Editing a minibinder against RTN4IP1

The target is the mitochondrial NAD(P)H oxidoreductase RTN4IP1.

Target sequence: MEFLKTCVLRRNACNAVCFWRSRAVQKLSVRKISTTSPRSTVMPAWVIDKYGKNEVLRFTQNMMIPVIHYPNEVIIKVHAASVNPIDVNMRSGYGATALNIKRDPLHIKTKGEEFPLTLGRDVSGVVMECGLDVRYFKPGDEVWAAVPPWKQGTLSEFVVVSGNEVSLKPKSLTHTQAASLPYVALTAWSAINKVGGLNDKNCTGKRVLILGASGGVGTFAIQVMKAWGAHVTAVCSQDASELVRKLGADDVVDYKSGSVEEQLKSLKPFDFILDNVGGSTETWALNFLKKWSGATYVTLVTPFLLNMDRLGIADGMLQTGVTVGSKALKRSQVGRERGREAGSPLSREPDAELDPRTLRSRPERKAEALTH

Starting binder: GRYFYFDSPASVFFFFLYYPNNIRFDRDRGRFYYDPDSRYSSRRFFLDFLYYLFDHGYIGDDRLLFFF

This is the structural model for those sequences.
Amino acid sequence: MEFLKTCVLRRNACNAVCFWRSRAVQKLSVRKISTTSPRSTVMPAWVIDKYGKNEVLRFTQNMMIPVIHYPNEVIIKVHAASVNPIDVNMRSGYGATALNIKRDPLHIKTKGEEFPLTLGRDVSGVVMECGLDVRYFKPGDEVWAAVPPWKQGTLSEFVVVSGNEVSLKPKSLTHTQAASLPYVALTAWSAINKVGGLNDKNCTGKRVLILGASGGVGTFAIQVMKAWGAHVTAVCSQDASELVRKLGADDVVDYKSGSVEEQLKSLKPFDFILDNVGGSTETWALNFLKKWSGATYVTLVTPFLLNMDRLGIADGMLQTGVTVGSKALKRSQVGRERGREAGSPLSREPDAELDPRTLRSRPERKAEALTH
Amino acid sequence: GRYFYFDSPASVFFFFLYYPNNIRFDRDRGRFYYDPDSRYSSRRFFLDFLYYLFDHGYIGDDRLLFFF
């Protein structure tokens, strides 16, 4: 964690709270989102008017308050929100072409119409209004949500979501704690279950390697894999060794105390590798997969983490296209599938009317195909 | 009938693999159930499942909030 920026929650006022869990984020100015303008049609929000670096971030008090347009929608008064690596990438325009196609698939709207664009994917707050088809939630419910990247974000006083994007907030968590989780947990789940094919029935006796195990995704993954009966090897710094072992890691490898590769050579190979680190780790991590066994390597650090980078024509496509293309060529010798790398859960959560099934079916490709 | 309730997180997850859009969480009973007429998204199920894991103590709340 490089730094934590929060818009402090106040009683009786909406404040967007930013908890930063990525070192890619530059320092943000802390600003409370004031609610001193009751009954107005506008609200405070952090927005961008164009893509770029941190200088494009702008606080406004004049963002339009969202209204319910569809009967399955819910308006949440934001008590806490967080910033994720995807928000930094969205600020810079990564994946903008793909997201704009998702927002307007018939290209009816003009370019730049996504602005002003509010960032933020995670929220914890209180339901203020429900559409006519929403019977599960009622005003006053404490909820949390992960907002899809094609919707306006959570760094605002209010956010609108679909009932399929929101759930009850655990009573054991504060709003600030709850706001840091939905995106990373959905991301980890997508990597483990949807892409990795793991579940509570097929993990007994399996060996799992988690690179970057002390982050939000990694710590969640340890707990899930142990609950499902896997043997978990966690790679992290020594600072985090006690934490990951408390979470259930069976082996802990300190990447600061020596070569991770050398330490892993003394261990049996793995059925599943979750790579939260990326970069050069991919070049050697694949050597530790069990051969001829259906073993799977999943990475969350590539452009595919942002999902739908298959349409990345802007800055995101340049980086994503090169990385995915290289991995696709290597995988084509051993059986590549689109979507093998875990994407953002928000980007991989298609509408019912889109093609949700084609990204998940790979019954014919074997372990010798190796998933990258 | 058509609806039935799950007794454990293991059984919930097993059915999710085959029926990802048909598993709902009953907030009044605190249990998941199968609804063959449901059109839930996987995102909603996962948020409900994460809520359930925290609410029943299967996951520690303070460990998932730490930054790397």

All structures here are computer models, and all binding outcomes are predictions drawn from them rather than measurements.

The first trial makes two binder edits, F14Y and R43P. F14, in the first helix, has no lasting target contact, while R43, in the second, packs against target P148, E165, L346 and E349. Following these edits, the binder is predicted to bind less tightly. The model cannot place it reliably. Proline may disturb the helix, but this pairing cannot separate the two effects.

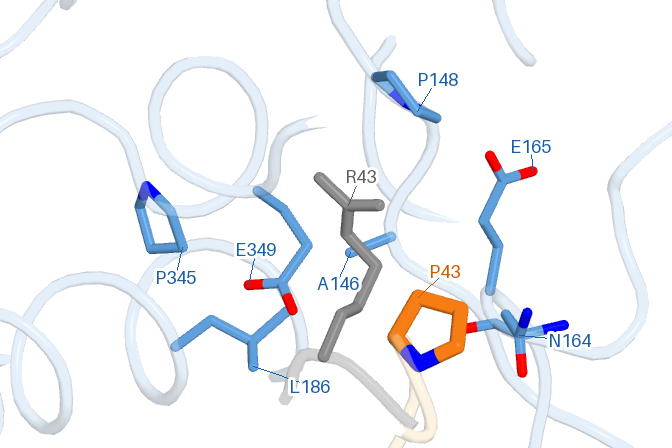
R43P near target P148, E165 and E349, overlaid on the earlier pose, with the old side chain gray, the new one orange and target residues blue. Throughout, dashed lines are the polar contacts of just the one model drawn; the text follows the consensus of the predictions, so the two can differ.

Trial 2 returns to the starting design with S41R and R43D. Binder S41, in a loop, touches target N164 and hydrogen-bonds to its backbone, while R43 lies against the target's acidic E165 and E349. The pair is likely a setback. No dependable pose emerges. Aspartate could be repelled by those glutamates, and arginine could crowd the serine's site.

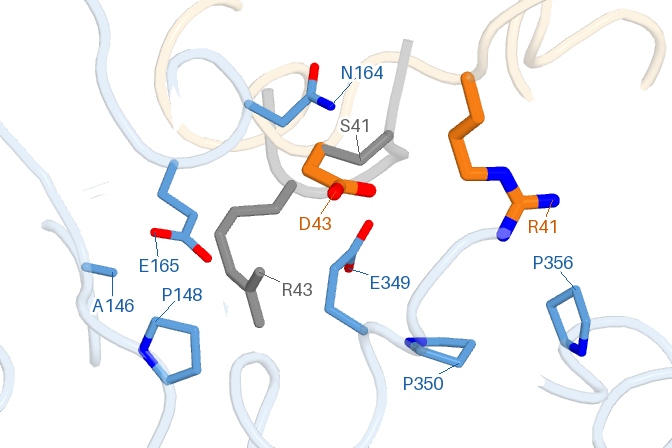
S41R and R43D overlaid on the earlier pose, near target N164, E165 and E349.

Trial 3 combines Y18E, Y51R and F66L. Of these binder residues, only Y51, in the second helix, holds a steady contact, resting on target L168, K169 and P170. This variant is predicted to bind the target better, and it becomes the running best. R51 stays against L168 and P170, though near the target's like-charged K171, and E18 and L66 make no lasting contact. The binder shifts, bringing its D55 onto target P170 but losing two hydrogen bonds to target N164. These mixed changes single out no edit.

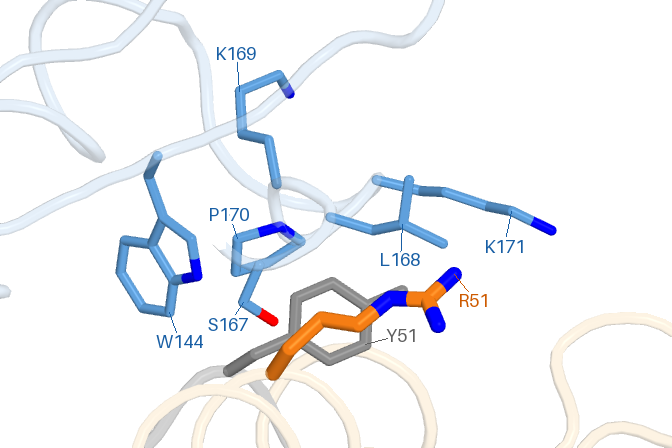
Y51R beside target L168, P170 and K171.

Trial 4 tries F67R in the binder's tail, where the phenylalanine has no regular partner on the target. Should F67R be adopted, the target is expected to be held about equally tightly, so the running best stands. The pose moves, but arginine finds no partner either, suggesting that this side chain matters little.

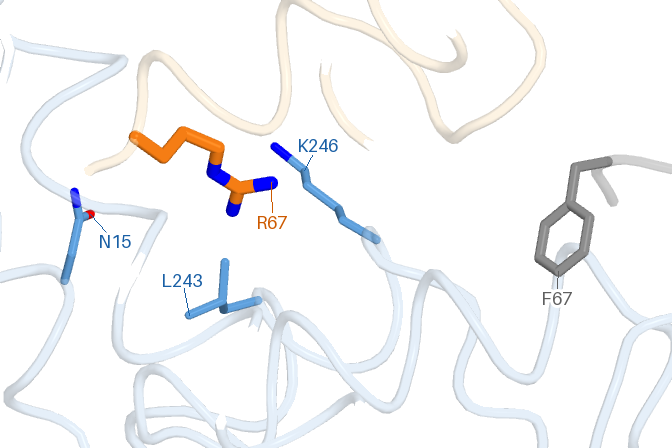
F67R with target N15, L243 and K246, the old binder overlaid on the new pose.

Trial 5 pairs F16M with F68H. Binder F16, in the first helix, lies against target W189, while the terminal F68 makes no steady contact. Following these edits, the binder is predicted to bind far less tightly. Its placement becomes uncertain. Flexible methionine may be a poor substitute for a flat ring against tryptophan, although F68H could also contribute.

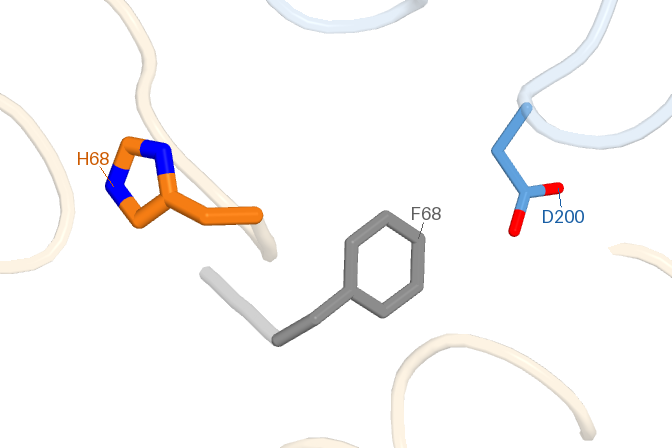
F68H overlaid on the earlier pose, near target D200.

Trial 6 makes R27I and R51K. The binder's loop residue R27 forms a salt bridge with target D141, hydrogen-bonds to the backbone of Y136, and packs against Y136 and L168. Binder R51 rests on target L168 and P170. The pair is likely a large setback for binding. The model settles on no trustworthy pose. Isoleucine can supply neither of R27's polar bonds, whereas lysine preserves R51's charge, so R27I is the likelier cause, though untested alone.

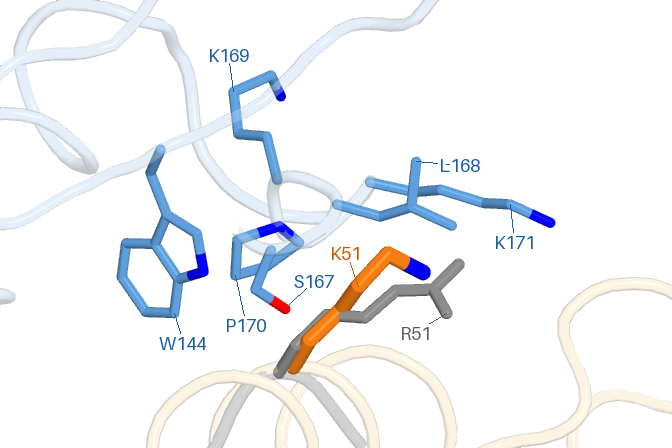
R51K overlaid on the earlier pose, near target L168, P170 and K171.

Trial 7 introduces F4Y in the binder's first strand and R63K in its tail. Neither original residue stays in touch with the target. The prediction for this variant is that it binds about the same, and it is not kept. In a shifted pose, Y4 remains free and K63 only grazes target Q223. Conservative edits outside the main interface probably have little to alter.

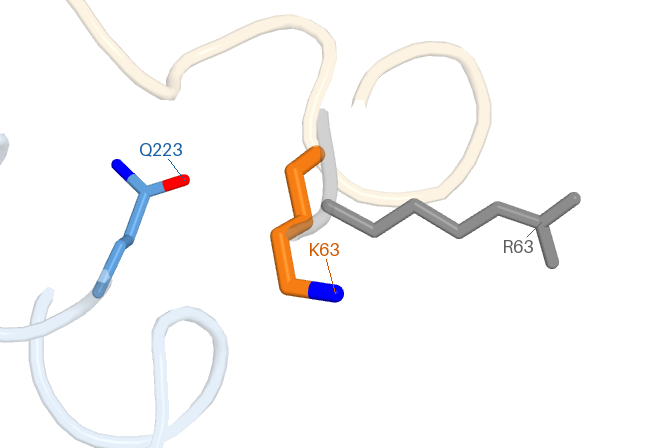
R63K near target Q223.

Trial 8 combines Y34L, in the binder's third strand, with the loop edits Y40F and R63Q. None of the three old residues has a persistent target contact. Should these edits be adopted, the target is expected to be held more weakly. No reliable pose is found, and the contacts do not explain why. One possibility is that these residues support the binder's own fold.

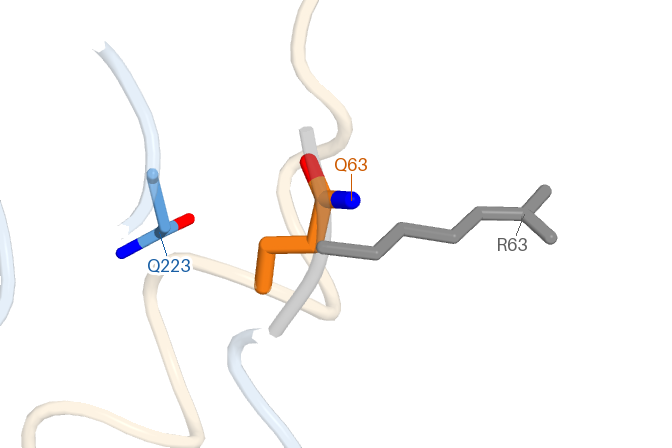
R63Q near target Q223.

Trial 9 tests F14R alone. In the running best, this first-helix phenylalanine has come to lie against target D200. Following F14R, the binder is predicted to bind more tightly, and the edit is carried forward. R14 only brushes D200, and as the pose shifts, binder F25 loses its backbone hydrogen bond to target Y136. A positive side chain plausibly suits an acidic neighbor better than a hydrophobic ring does, but no salt bridge appears to support that reading.

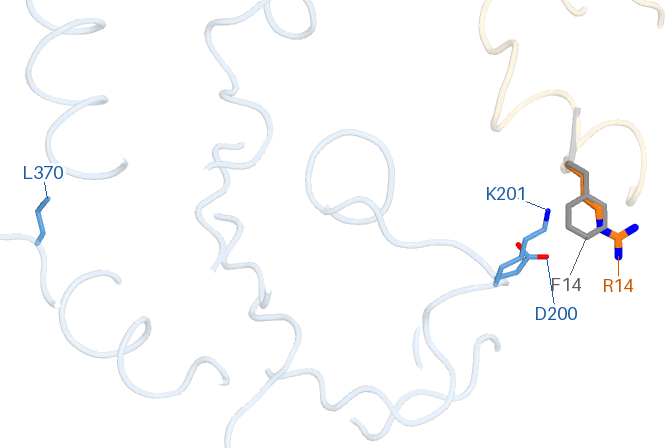
F14R near target D200, K201 and L370.

Trial 10 makes R43P by itself. Binder R43 now packs against target L186, P350 and D351. R43P is likely a major setback for binding. Proline touches target N164 instead, and the binder shifts. Its R44 and L47 gain packing, while its S41 comes off target N164 and its F54 off W144. Here the effect belongs to one edit. Proline lacks both arginine's reach and a backbone NH, so it may sacrifice contacts while also disturbing the start of the helix.

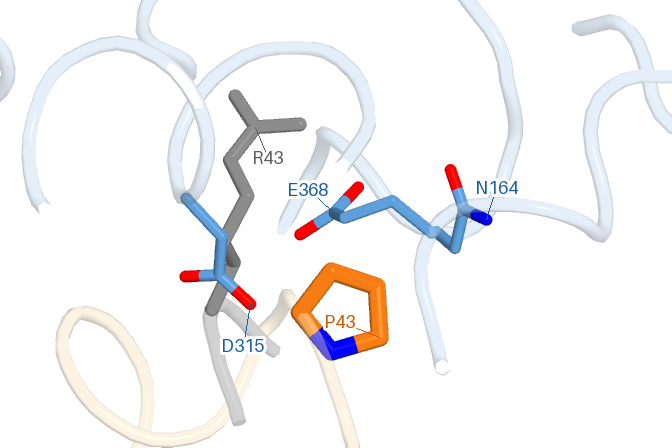
R43P with target N164, D315 and E368, the old binder overlaid on the new pose.

Trial 11 brings together L17V, F25Y and D48N. The binder's L17, in the first helix, packs against target W189. Its F25, in the second strand, grazes target Y136, and its D48, in the second helix, hydrogen-bonds to target S167. This variant is predicted to bind far worse. Yet V17 still meets W189 and adds target N199, Y25 still grazes Y136, and N48 still bonds to S167. Binder R44 loses its hydrogen bond to the backbone of target V166, but contacts are gained elsewhere, leaving so large a decline unexplained.

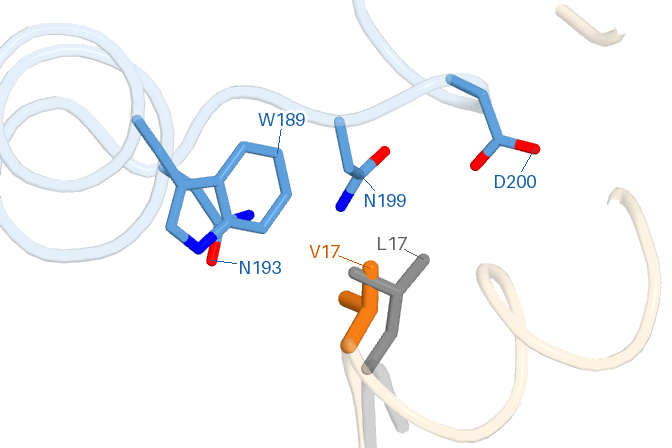
L17V beside target W189, N193, N199 and D200.

Trial 12 makes the helix edits F13L, R43A and L47D. Binder F13 rests on target W189, R43 on target L186, P350 and D351, and L47 on target S167, P182 and L186. Should these edits be adopted, the target is expected to be held far more weakly. The model gives no convincing arrangement. Two side chains shrink, and aspartate brings charge to a largely hydrophobic patch, where shedding water is costly. Any of the three could contribute.

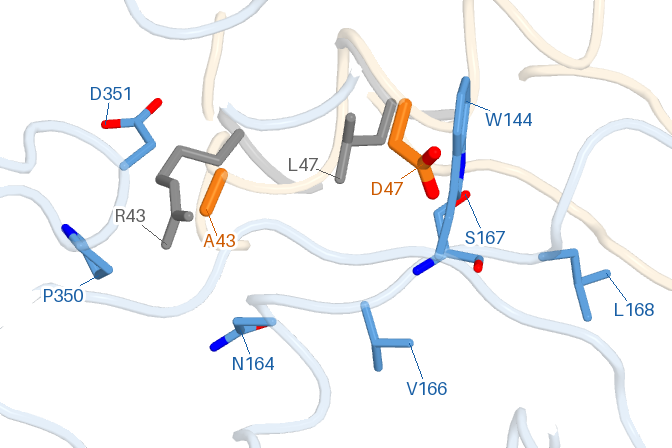
R43A and L47D overlaid on the earlier pose, near target V166, S167, P350 and D351.

Trial 13 pairs R51A with L65Q. Binder R51 lies along target L168, K169 and P170, while L65, in the tail, lightly touches target Q223 and L247. Following these edits, the binder is predicted to bind more tightly, and both join the running best. A51 fits against target W144 and P170, and Q65 makes no lasting contact. The pose shifts, and binder F25, R44 and D55 gain hydrogen bonds to target Y136, S167 and S172, respectively. A small, neutral side chain may let the helix seat better beside the target's lysines, though L65Q could share the credit.

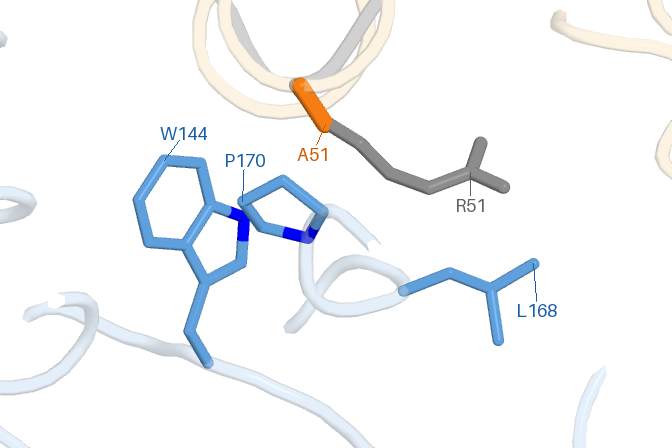
R51A with target W144, L168 and P170, the old binder overlaid on the new pose.

Trial 14 makes the loop edits Y3H, P20T and N21Q. Binder Y3 just reaches target A367, while P20 and N21 have no steady contacts. The trio is likely a large setback for binding. In a shifted pose, H3 loses touch with the target, T20 grazes target L354 and L359, and Q21 packs against both. The added contacts do not explain the result, but losing proline may loosen the loop.

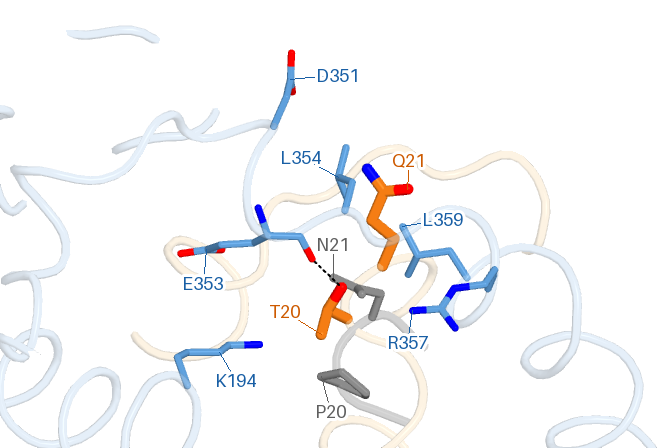
P20T and N21Q near target L354, R357 and L359.

The best design overall comes from trial 13 and carries F14R, Y18E, Y51A, L65Q and F66L. It is predicted to bind far better than the start, with a confidently modeled interface in which binder E18 now forms a salt bridge with target K201.

Final binder: GRYFYFDSPASVFRFFLEYPNNIRFDRDRGRFYYDPDSRYSSRRFFLDFLAYLFDHGYIGDDRLQLFF

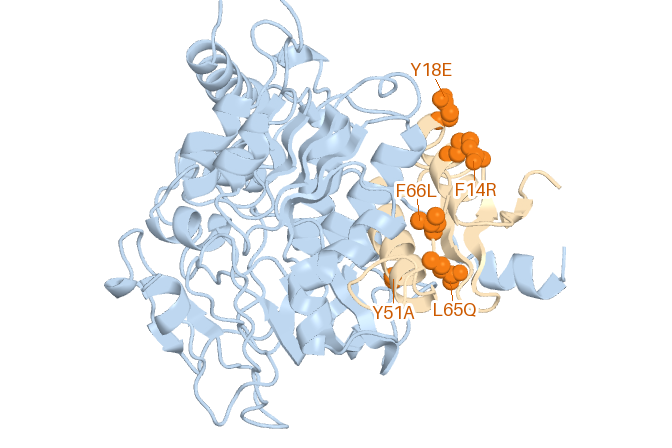
The final complex, with the target pale blue, the binder pale orange and side chains that differ from the start as orange spheres.

The predictions favor a hydrophobic core supplied by both binder helices. The binder's F13, F16, L17 and F46 cover target W189, and its F46 and L47 meet target L186. Its F49, L50 and L53 gather on target F220, while its L50 and F54 pack against target W144. Small alanine at binder position 51 appears to suit the space by target W144 and P170.

Around that core, the models favor polar side chains with matching partners: binder R27 with target D141 and Y136, binder R44 with the backbone of target G163 and V166, binder D48 with target S167, and binder D55 with target S172. They also favor arginine over phenylalanine at binder position 14, and keeping arginine at 43.

The clearest thing to avoid, by these predictions, is proline at binder position 43. Combined edits also caution against putting charge at 47, replacing the rings at 13 and 16, or removing R27's polar bonds. Position 67 looks tolerant, but a residue without target contacts is not automatically safe to change.